The target is 5-formyltetrahydrofolate cyclo-ligase, or a domain of it.

Target sequence: MSKKKEPQEQPITDISVYVAALQMTYRPASTPAEATHFFSTEEVVQAIKEIDSSAKVSPIQVFEALRQAGFDFCNRPASHGLSFKWMFRER

Starting minibinder sequence: SNFNLFKMTKKDLKKLYNDLKEEFPDFEFFFEYIGASKGKSYDEIDGDAELTALLKYKGRFFENKLRYKIQSYDELYDDIEEAVNEVLEEVENQ

The two are predicted to dock like this:
Amino acid sequence: MSKKKEPQEQPITDISVYVAALQMTYRPASTPAEATHFFSTEEVVQAIKEIDSSAKVSPIQVFEALRQAGFDFCNRPASHGLSFKWMFRER
Amino acid sequence: SNFNLFKMTKKDLKKLYNDLKEEFPDFEFFFEYIGASKGKSYDEIDGDAELTALLKYKGRFFENKLRYKIQSYDELYDDIEEAVNEVLEEVENQ
């Protein structure tokens, strides 16, 4: 399946509780200038696993949960578009 | 890189990103690899890797999860261009 829009019906555990836990420390940043931290989707996956090491999370789940929680992302100049970063602002 | 339709390099993806940005300056493109577990070298992309390409146009995300099996520059470009054109048609009809 090389180029297919997938309707994502998720049979897996809702991870919104873990994103809410991250929001105790971080809030969404709307621009790179407002952000204090830039995380890849994989880094957020690892942060969730630090909260709950038994969590089975995928990058797709994390992407959707962060978007639903109001987080945005950007391309950093040094990445040359190869990996976007989520914009987090530490309280 | 080899003449193997399933082997693109990170340099090839960087070129793809820059070319798309240049051709479609009103769009923002965001790439992310999915399922690249077989690719051990950061500089080589295994043919089993998939690319998610997200599009943002005039401040709106078009959150179709565009998963592309990474095959060749030309095939990826054409697929993403088709997605760009679908977004333009959607916006123009609304």

All structures and binding outcomes described here are computed predictions rather than measurements.

The first candidate carries Y68D, in strand 4 of the binder, where Tyr68 makes no consistent contact with the target. From what the model says, Y68D likely diminishes binding, and the starting design remains the running best. The variant cannot be placed reliably on the target. No lost contact explains this, though the tyrosine may support the binder's own fold.

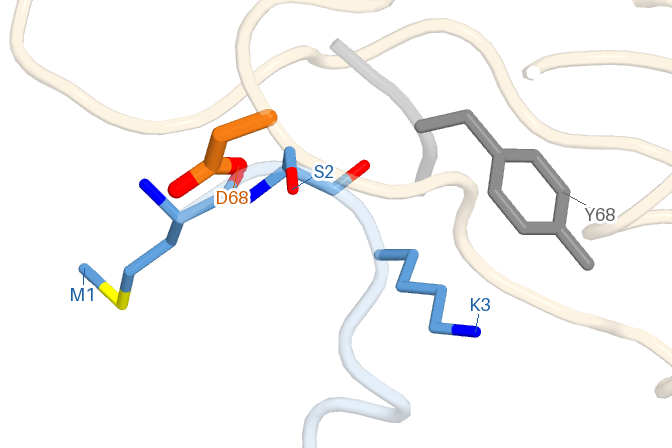
Y68D laid onto the earlier design's pose, with the old side chain in gray, the new one in orange, and target Met1, Ser2 and Lys3 in blue. The close-ups each come from a single predicted structure, whose polar contacts are dashed; only those that persist from model to model count as bonds in the text.

K56Q changes binder Lys56 in strand 3, which has no stable target partner in the starting design. With K56Q, the binder likely ranks below the running best. Its docking is uncertain, so new contacts cannot be assigned. Target Asp72 lies nearby, and a neutral glutamine may forfeit a loose electrostatic attraction to it.

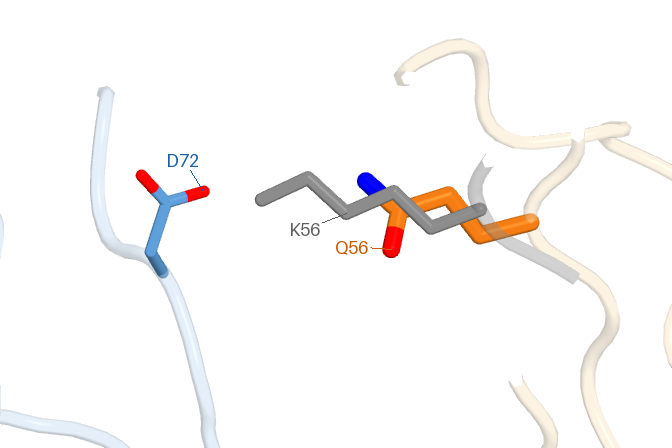
K56Q shown with target Asp72.

F31L alters strand 1, where binder Phe31 only grazes the target loop from Gly81 to Phe84. The F31L variant's predicted grip on the target is looser than before. No dependable binding mode emerges. The phenyl ring may help position the strand in a way that a smaller, branched leucine cannot.

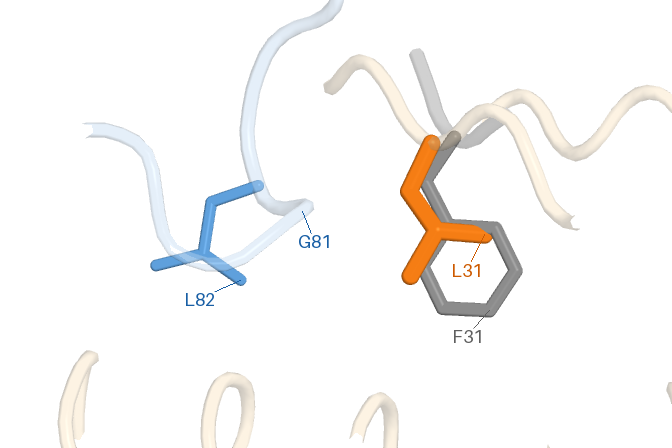
F31L shown with target Gly81 and Leu82.

F29Q replaces binder Phe29, a strand 1 residue linked to target Asn75 by a backbone hydrogen bond. With F29Q, this binder is expected to grip the target worse. The model finds no convincing placement for it. Glutamine could form the same backbone bond, so the ring's contribution is probably indirect, perhaps in steadying the strand.

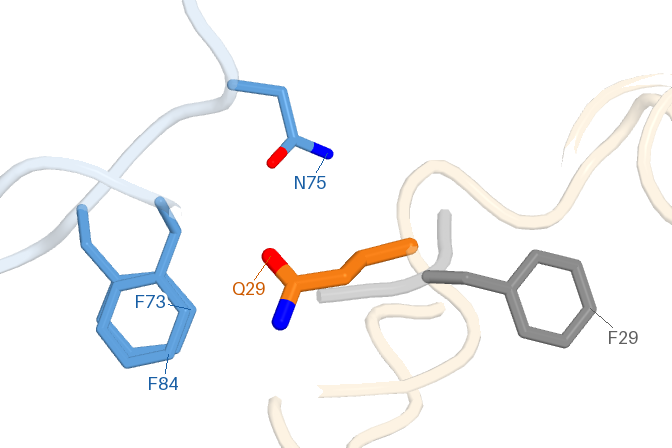
F29Q laid onto the earlier design's pose, with target Phe73, Asn75 and Phe84.

F30D changes the adjacent binder residue, Phe30, which rests against target Phe73, Cys74, Asn75 and Phe84. Introducing F30D into the binder decreases its predicted affinity for the target. The complex becomes poorly defined. A likely reason is that aspartate removes the aromatic packing and puts a charge, which is costly to bury, beside the target's nonpolar rings.

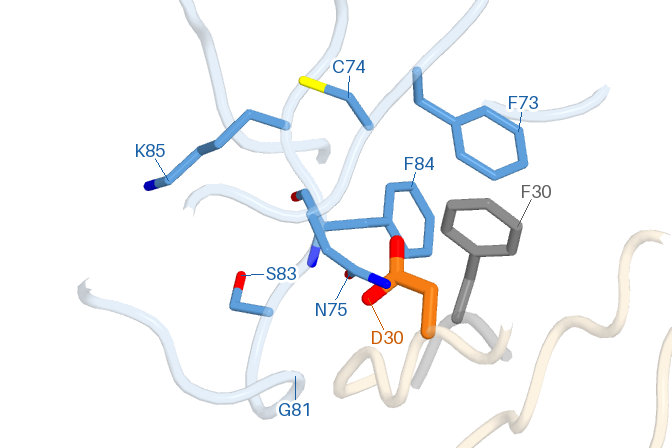
F30D laid onto the earlier design's pose, with target Phe73, Cys74, Asn75, Gly81, Ser83, Phe84 and Lys85.

L54F falls in a binder loop, where Leu54 lies against target Phe63, Phe73 and Phe84. On this prediction, L54F would make binding essentially no different, and it is not kept. Phe54 meets the same target rings. Elsewhere, binder Phe31 gains a backbone hydrogen bond with target Gly81, while binder Tyr17 loses its hydrogen bond to target Asn75 and binder Glu32 its packing against target Thr41. These changes may roughly cancel.

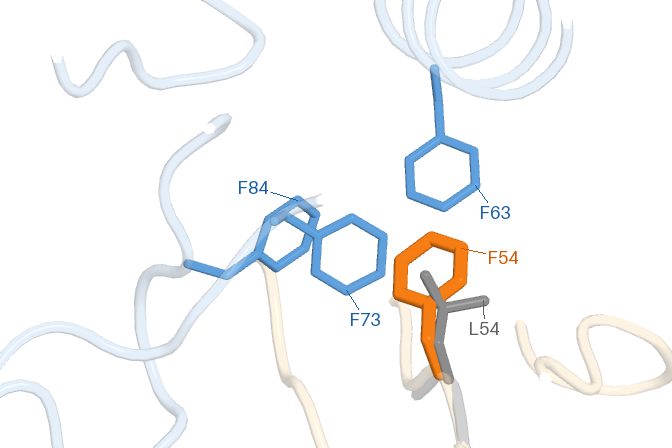
L54F shown with target Phe63, Phe73 and Phe84.

F30Y adds a hydroxyl to binder Phe30, the ring that contacts target Phe73, Cys74, Asn75 and Phe84. From what the model says, F30Y likely diminishes binding. The variant has no reliable docked arrangement. Aromatic character alone appears insufficient here, and the site may lack either room or a polar partner for the hydroxyl.

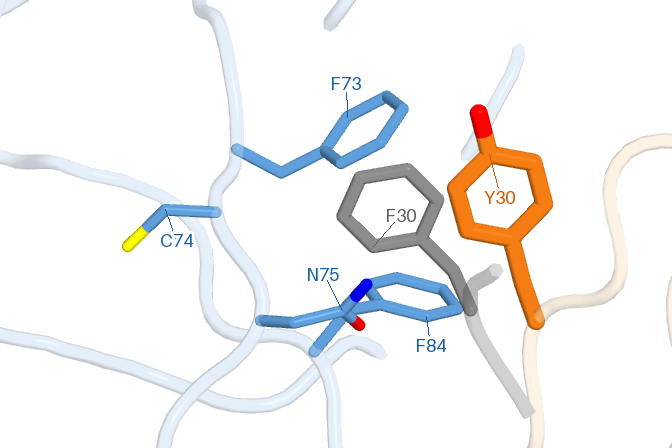
F30Y shown with target Phe73, Cys74, Asn75 and Phe84.

F61N replaces binder Phe61, a loop residue that leans on target Arg67 and Phe73. With F61N, the binder likely ranks alongside the running best, which stays unchanged. Asn61 only brushes target Arg67 and Asp72, and the binder shifts on the target. The contacts gained and lost elsewhere match those seen with L54F. The ring at position 61 seems dispensable, possibly because the interface can readjust.

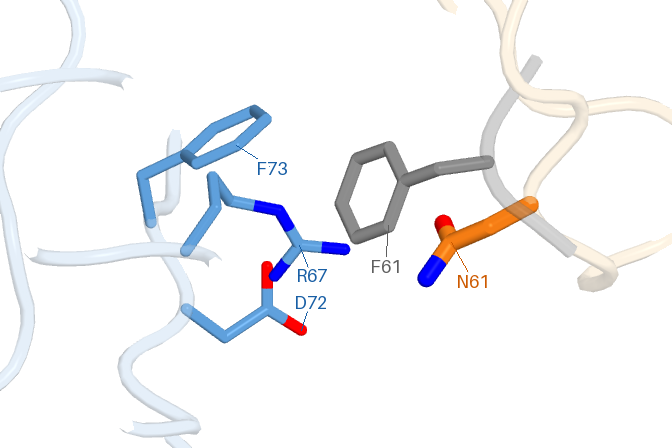
F61N shown with target Arg67, Asp72 and Phe73.

F31W enlarges binder Phe31, which has only glancing contact with target Gly81 through Phe84. The F31W variant's modelled grip is looser than that of the running best. Its position on the target is unresolved. Since smaller leucine and larger tryptophan both fare worse, the position may need phenylalanine's particular shape, although its sparse target contacts do not show why.

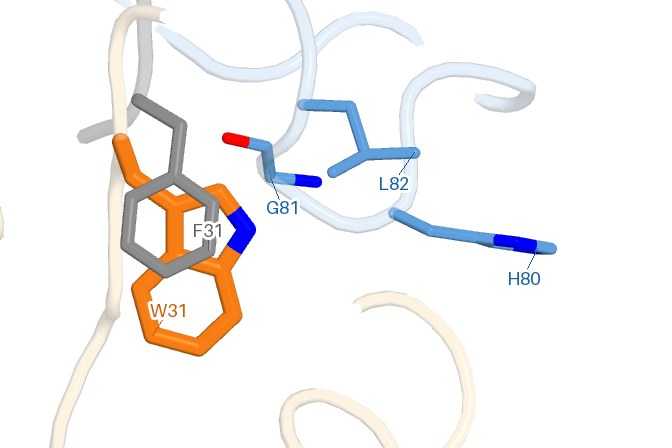
F31W shown with target His80, Gly81 and Leu82.

I34R changes binder Ile34, a strand 1 residue with no persistent target contact in the starting design. With I34R, this binder is predicted to grip the target worse. No trustworthy complex results. A long, charged arginine may be hard to accommodate near the nonpolar target residues Pro59, Ile60 and Phe63.

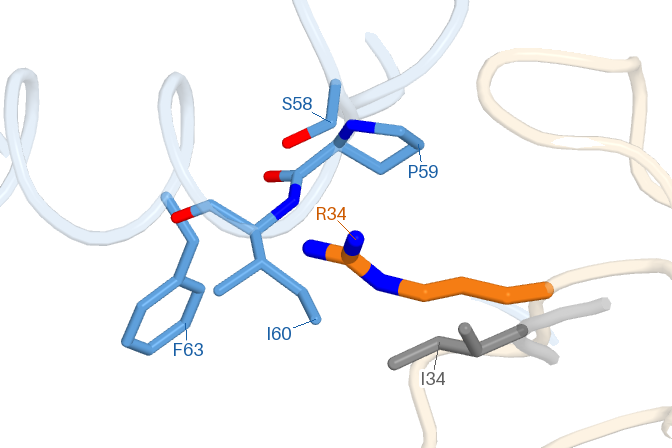
I34R laid onto the earlier design's pose, with target Ser58, Pro59, Ile60 and Phe63.

L54P substitutes proline for binder Leu54, the loop residue against target Phe63, Phe73 and Phe84. Introducing L54P greatly increases the binder's predicted affinity, and this candidate becomes the running best. Pro54 keeps the same aromatic partners. In addition, binder Phe31 forms a backbone-to-backbone hydrogen bond with target Ser83, binder Thr52 meets target Phe84, and binder Lys56 settles against target Phe73. Proline restricts the backbone while still offering a nonpolar surface, so it may hold the loop in a shape that seats these other residues better.

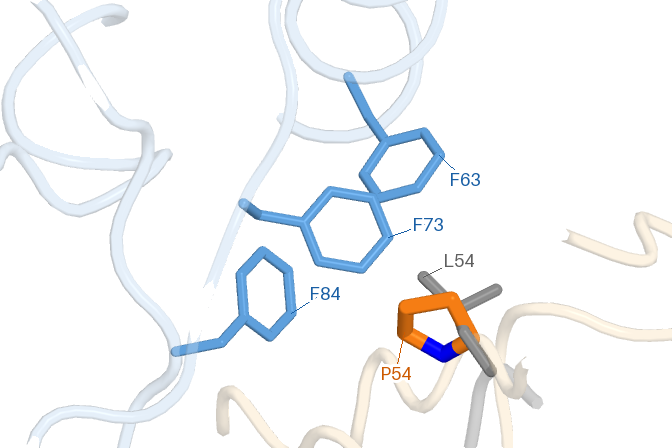
L54P shown with target Phe63, Phe73 and Phe84.

F30N, made on the L54P background, replaces the binder ring that still lies against target Phe73, Cys74, Asn75 and Phe84. On this prediction, F30N would make binding far weaker. The model no longer settles on a bound arrangement. Asparagine is neutral, which suggests that losing the ring's nonpolar packing is damaging even when no charge is introduced.

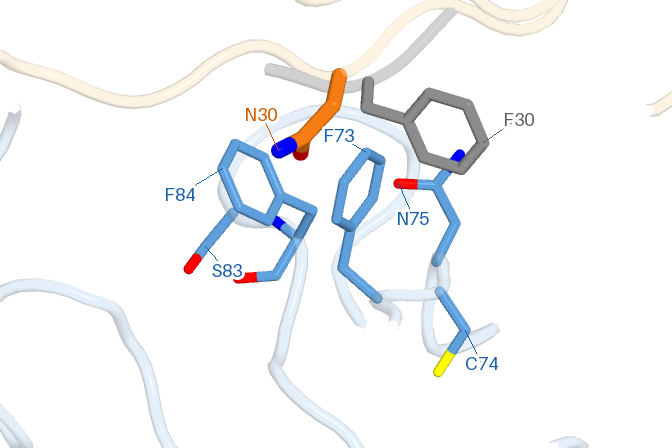
F30N laid onto the earlier design's pose, with target Phe73, Cys74, Asn75, Ser83 and Phe84.

K56L changes binder Lys56, which in the running best forms a salt bridge with target Asp72 and lies along target Phe73. From what the model says, K56L likely diminishes binding sharply. The variant cannot be docked with confidence. Leucine could in principle cover an aromatic ring but, like glutamine, has no charge to pair with the aspartate. Both results point to the lysine's positive charge as the useful feature.

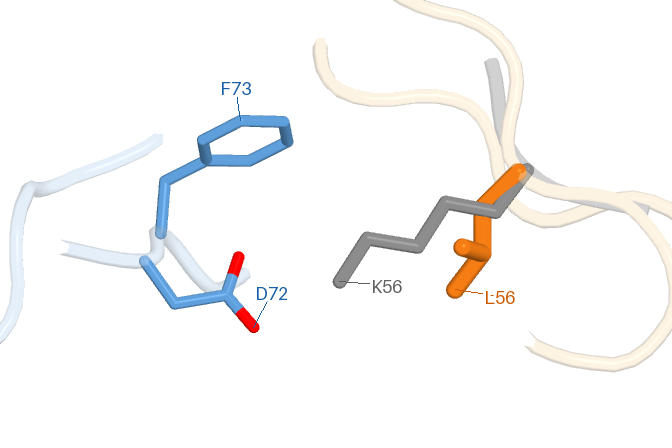
K56L laid onto the earlier design's pose, with target Asp72 and Phe73.

L66Y alters binder Leu66, a loop residue that contacts Ile60 and Phe63 on a target helix. With L66Y, the binder likely ranks level with the running best, and the mutation is not carried forward. Tyr66 retains target Phe63 and hydrogen bonds to target Glu64, but gives up target Ile60. Binder Lys56 gains a hydrogen bond to the backbone of target Phe73, while binder Leu13 loses contact with target Leu82. The polar gains may simply offset the lost packing.

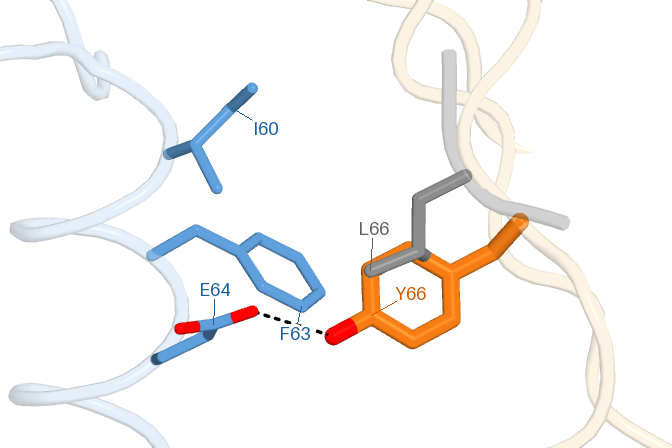
L66Y shown with target Ile60, Phe63 and Glu64.

F30T puts threonine in place of binder Phe30, amid target Phe73, Cys74, Asn75 and Phe84. The F30T variant's computed grip on the target is far looser than before. No credible binding mode remains. Threonine generally suits strands, but its short, polar side chain probably cannot fill the space that the phenyl ring occupies.

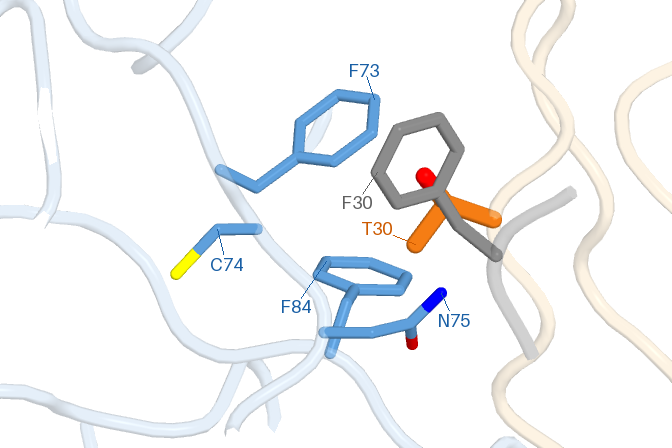
F30T shown with target Phe73, Cys74, Asn75 and Phe84.

P54Q replaces binder Pro54, which sits against target Phe63, Phe73 and Phe84. With P54Q, this binder is expected to grip the target much worse. Its placement becomes uncertain. Glutamine plausibly both frees the loop backbone and presents a polar amide to a patch that accommodates nonpolar leucine, phenylalanine and proline.

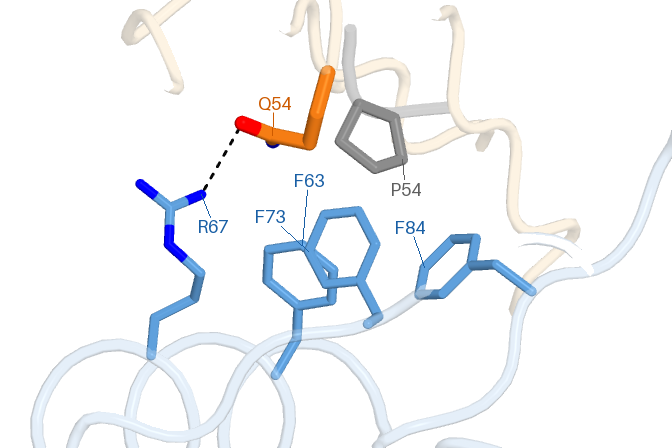
P54Q shown with target Phe63, Arg67, Phe73 and Phe84.

Y33V changes binder Tyr33 in strand 1, which makes only marginal contact with target Leu82. Introducing Y33V increases the binder's predicted affinity, making Y33V+L54P the running best. Val33 itself scarcely reaches target Glu42, but its neighbors engage that residue: binder Glu32 hydrogen bonds to its backbone, and binder Ile34 packs against it. Valine favors strand conformations and may align this segment better, apparently by enough to outweigh bringing the like charges of the two glutamates close together.

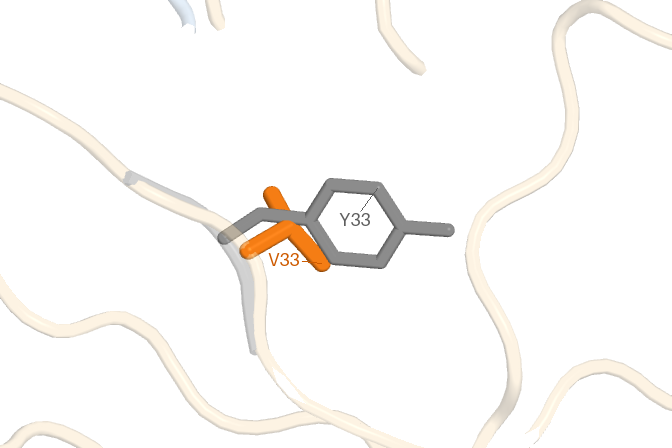
Y33V shown with no target residue close enough to be drawn.

I34T alters binder Ile34, which now contacts target Glu42 and Pro59. On this prediction, I34T would make binding stronger, and the mutation is kept. Thr34 stays against target Pro59 but no longer packs against target Glu42. Unlike arginine, threonine preserves isoleucine's compact, beta-branched shape, and being smaller and more polar than isoleucine it may sit more comfortably near the glutamate. The contacts alone do not establish the cause.

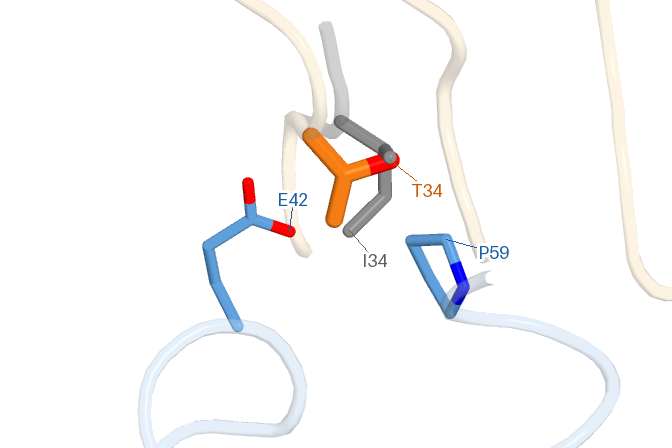
I34T shown with target Glu42 and Pro59.

The best design overall is Y33V+I34T+L54P, which is predicted to bind far better than the start and has a confidently modelled interface.

Final sequence: SNFNLFKMTKKDLKKLYNDLKEEFPDFEFFFEVTGASKGKSYDEIDGDAELTAPLKYKGRFFENKLRYKIQSYDELYDDIEEAVNEVLEEVENQ

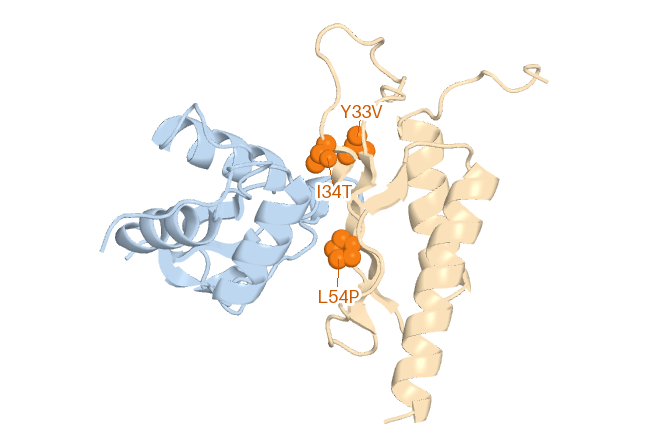
The whole final complex, with the target in pale blue, the binder in pale orange, and the side chains of Y33V+I34T+L54P as orange spheres.

The predictions favor a binder that covers the target's aromatic patch of Phe63, Phe73 and Phe84 with closely fitting nonpolar residues. At binder position 30 they prefer phenylalanine to every alternative tried. At position 54 they strongly prefer proline to leucine, and phenylalanine offers no gain over leucine. Beside this core, they favor lysine at binder position 56, pairing with target Asp72.

Binder strand 1 supplies the backbone hydrogen bonds, from Phe29 to target Asn75 and from Phe31 to target Ser83 and Phe84, while binder Glu32 bonds to target Thr41 and the backbone of target Glu42. The favored side chains along this strand are phenylalanine at 29 and 31, and the small, beta-branched valine and threonine at 33 and 34. Binder Leu13, Lys14 and Tyr17 cover the target loop from His80 to Leu82, though no candidate tests them. Binder loop positions 61 and 66 appear more tolerant, accepting asparagine and tyrosine respectively.

On the binder, the predictions argue against polar or charged groups at 30, glutamine at 54, and loss of the positive charge at 56. They also disfavor glutamine at 29, resizing Phe31, arginine at 34, and aspartate in place of Tyr68, even though that tyrosine has no steady partner on the target.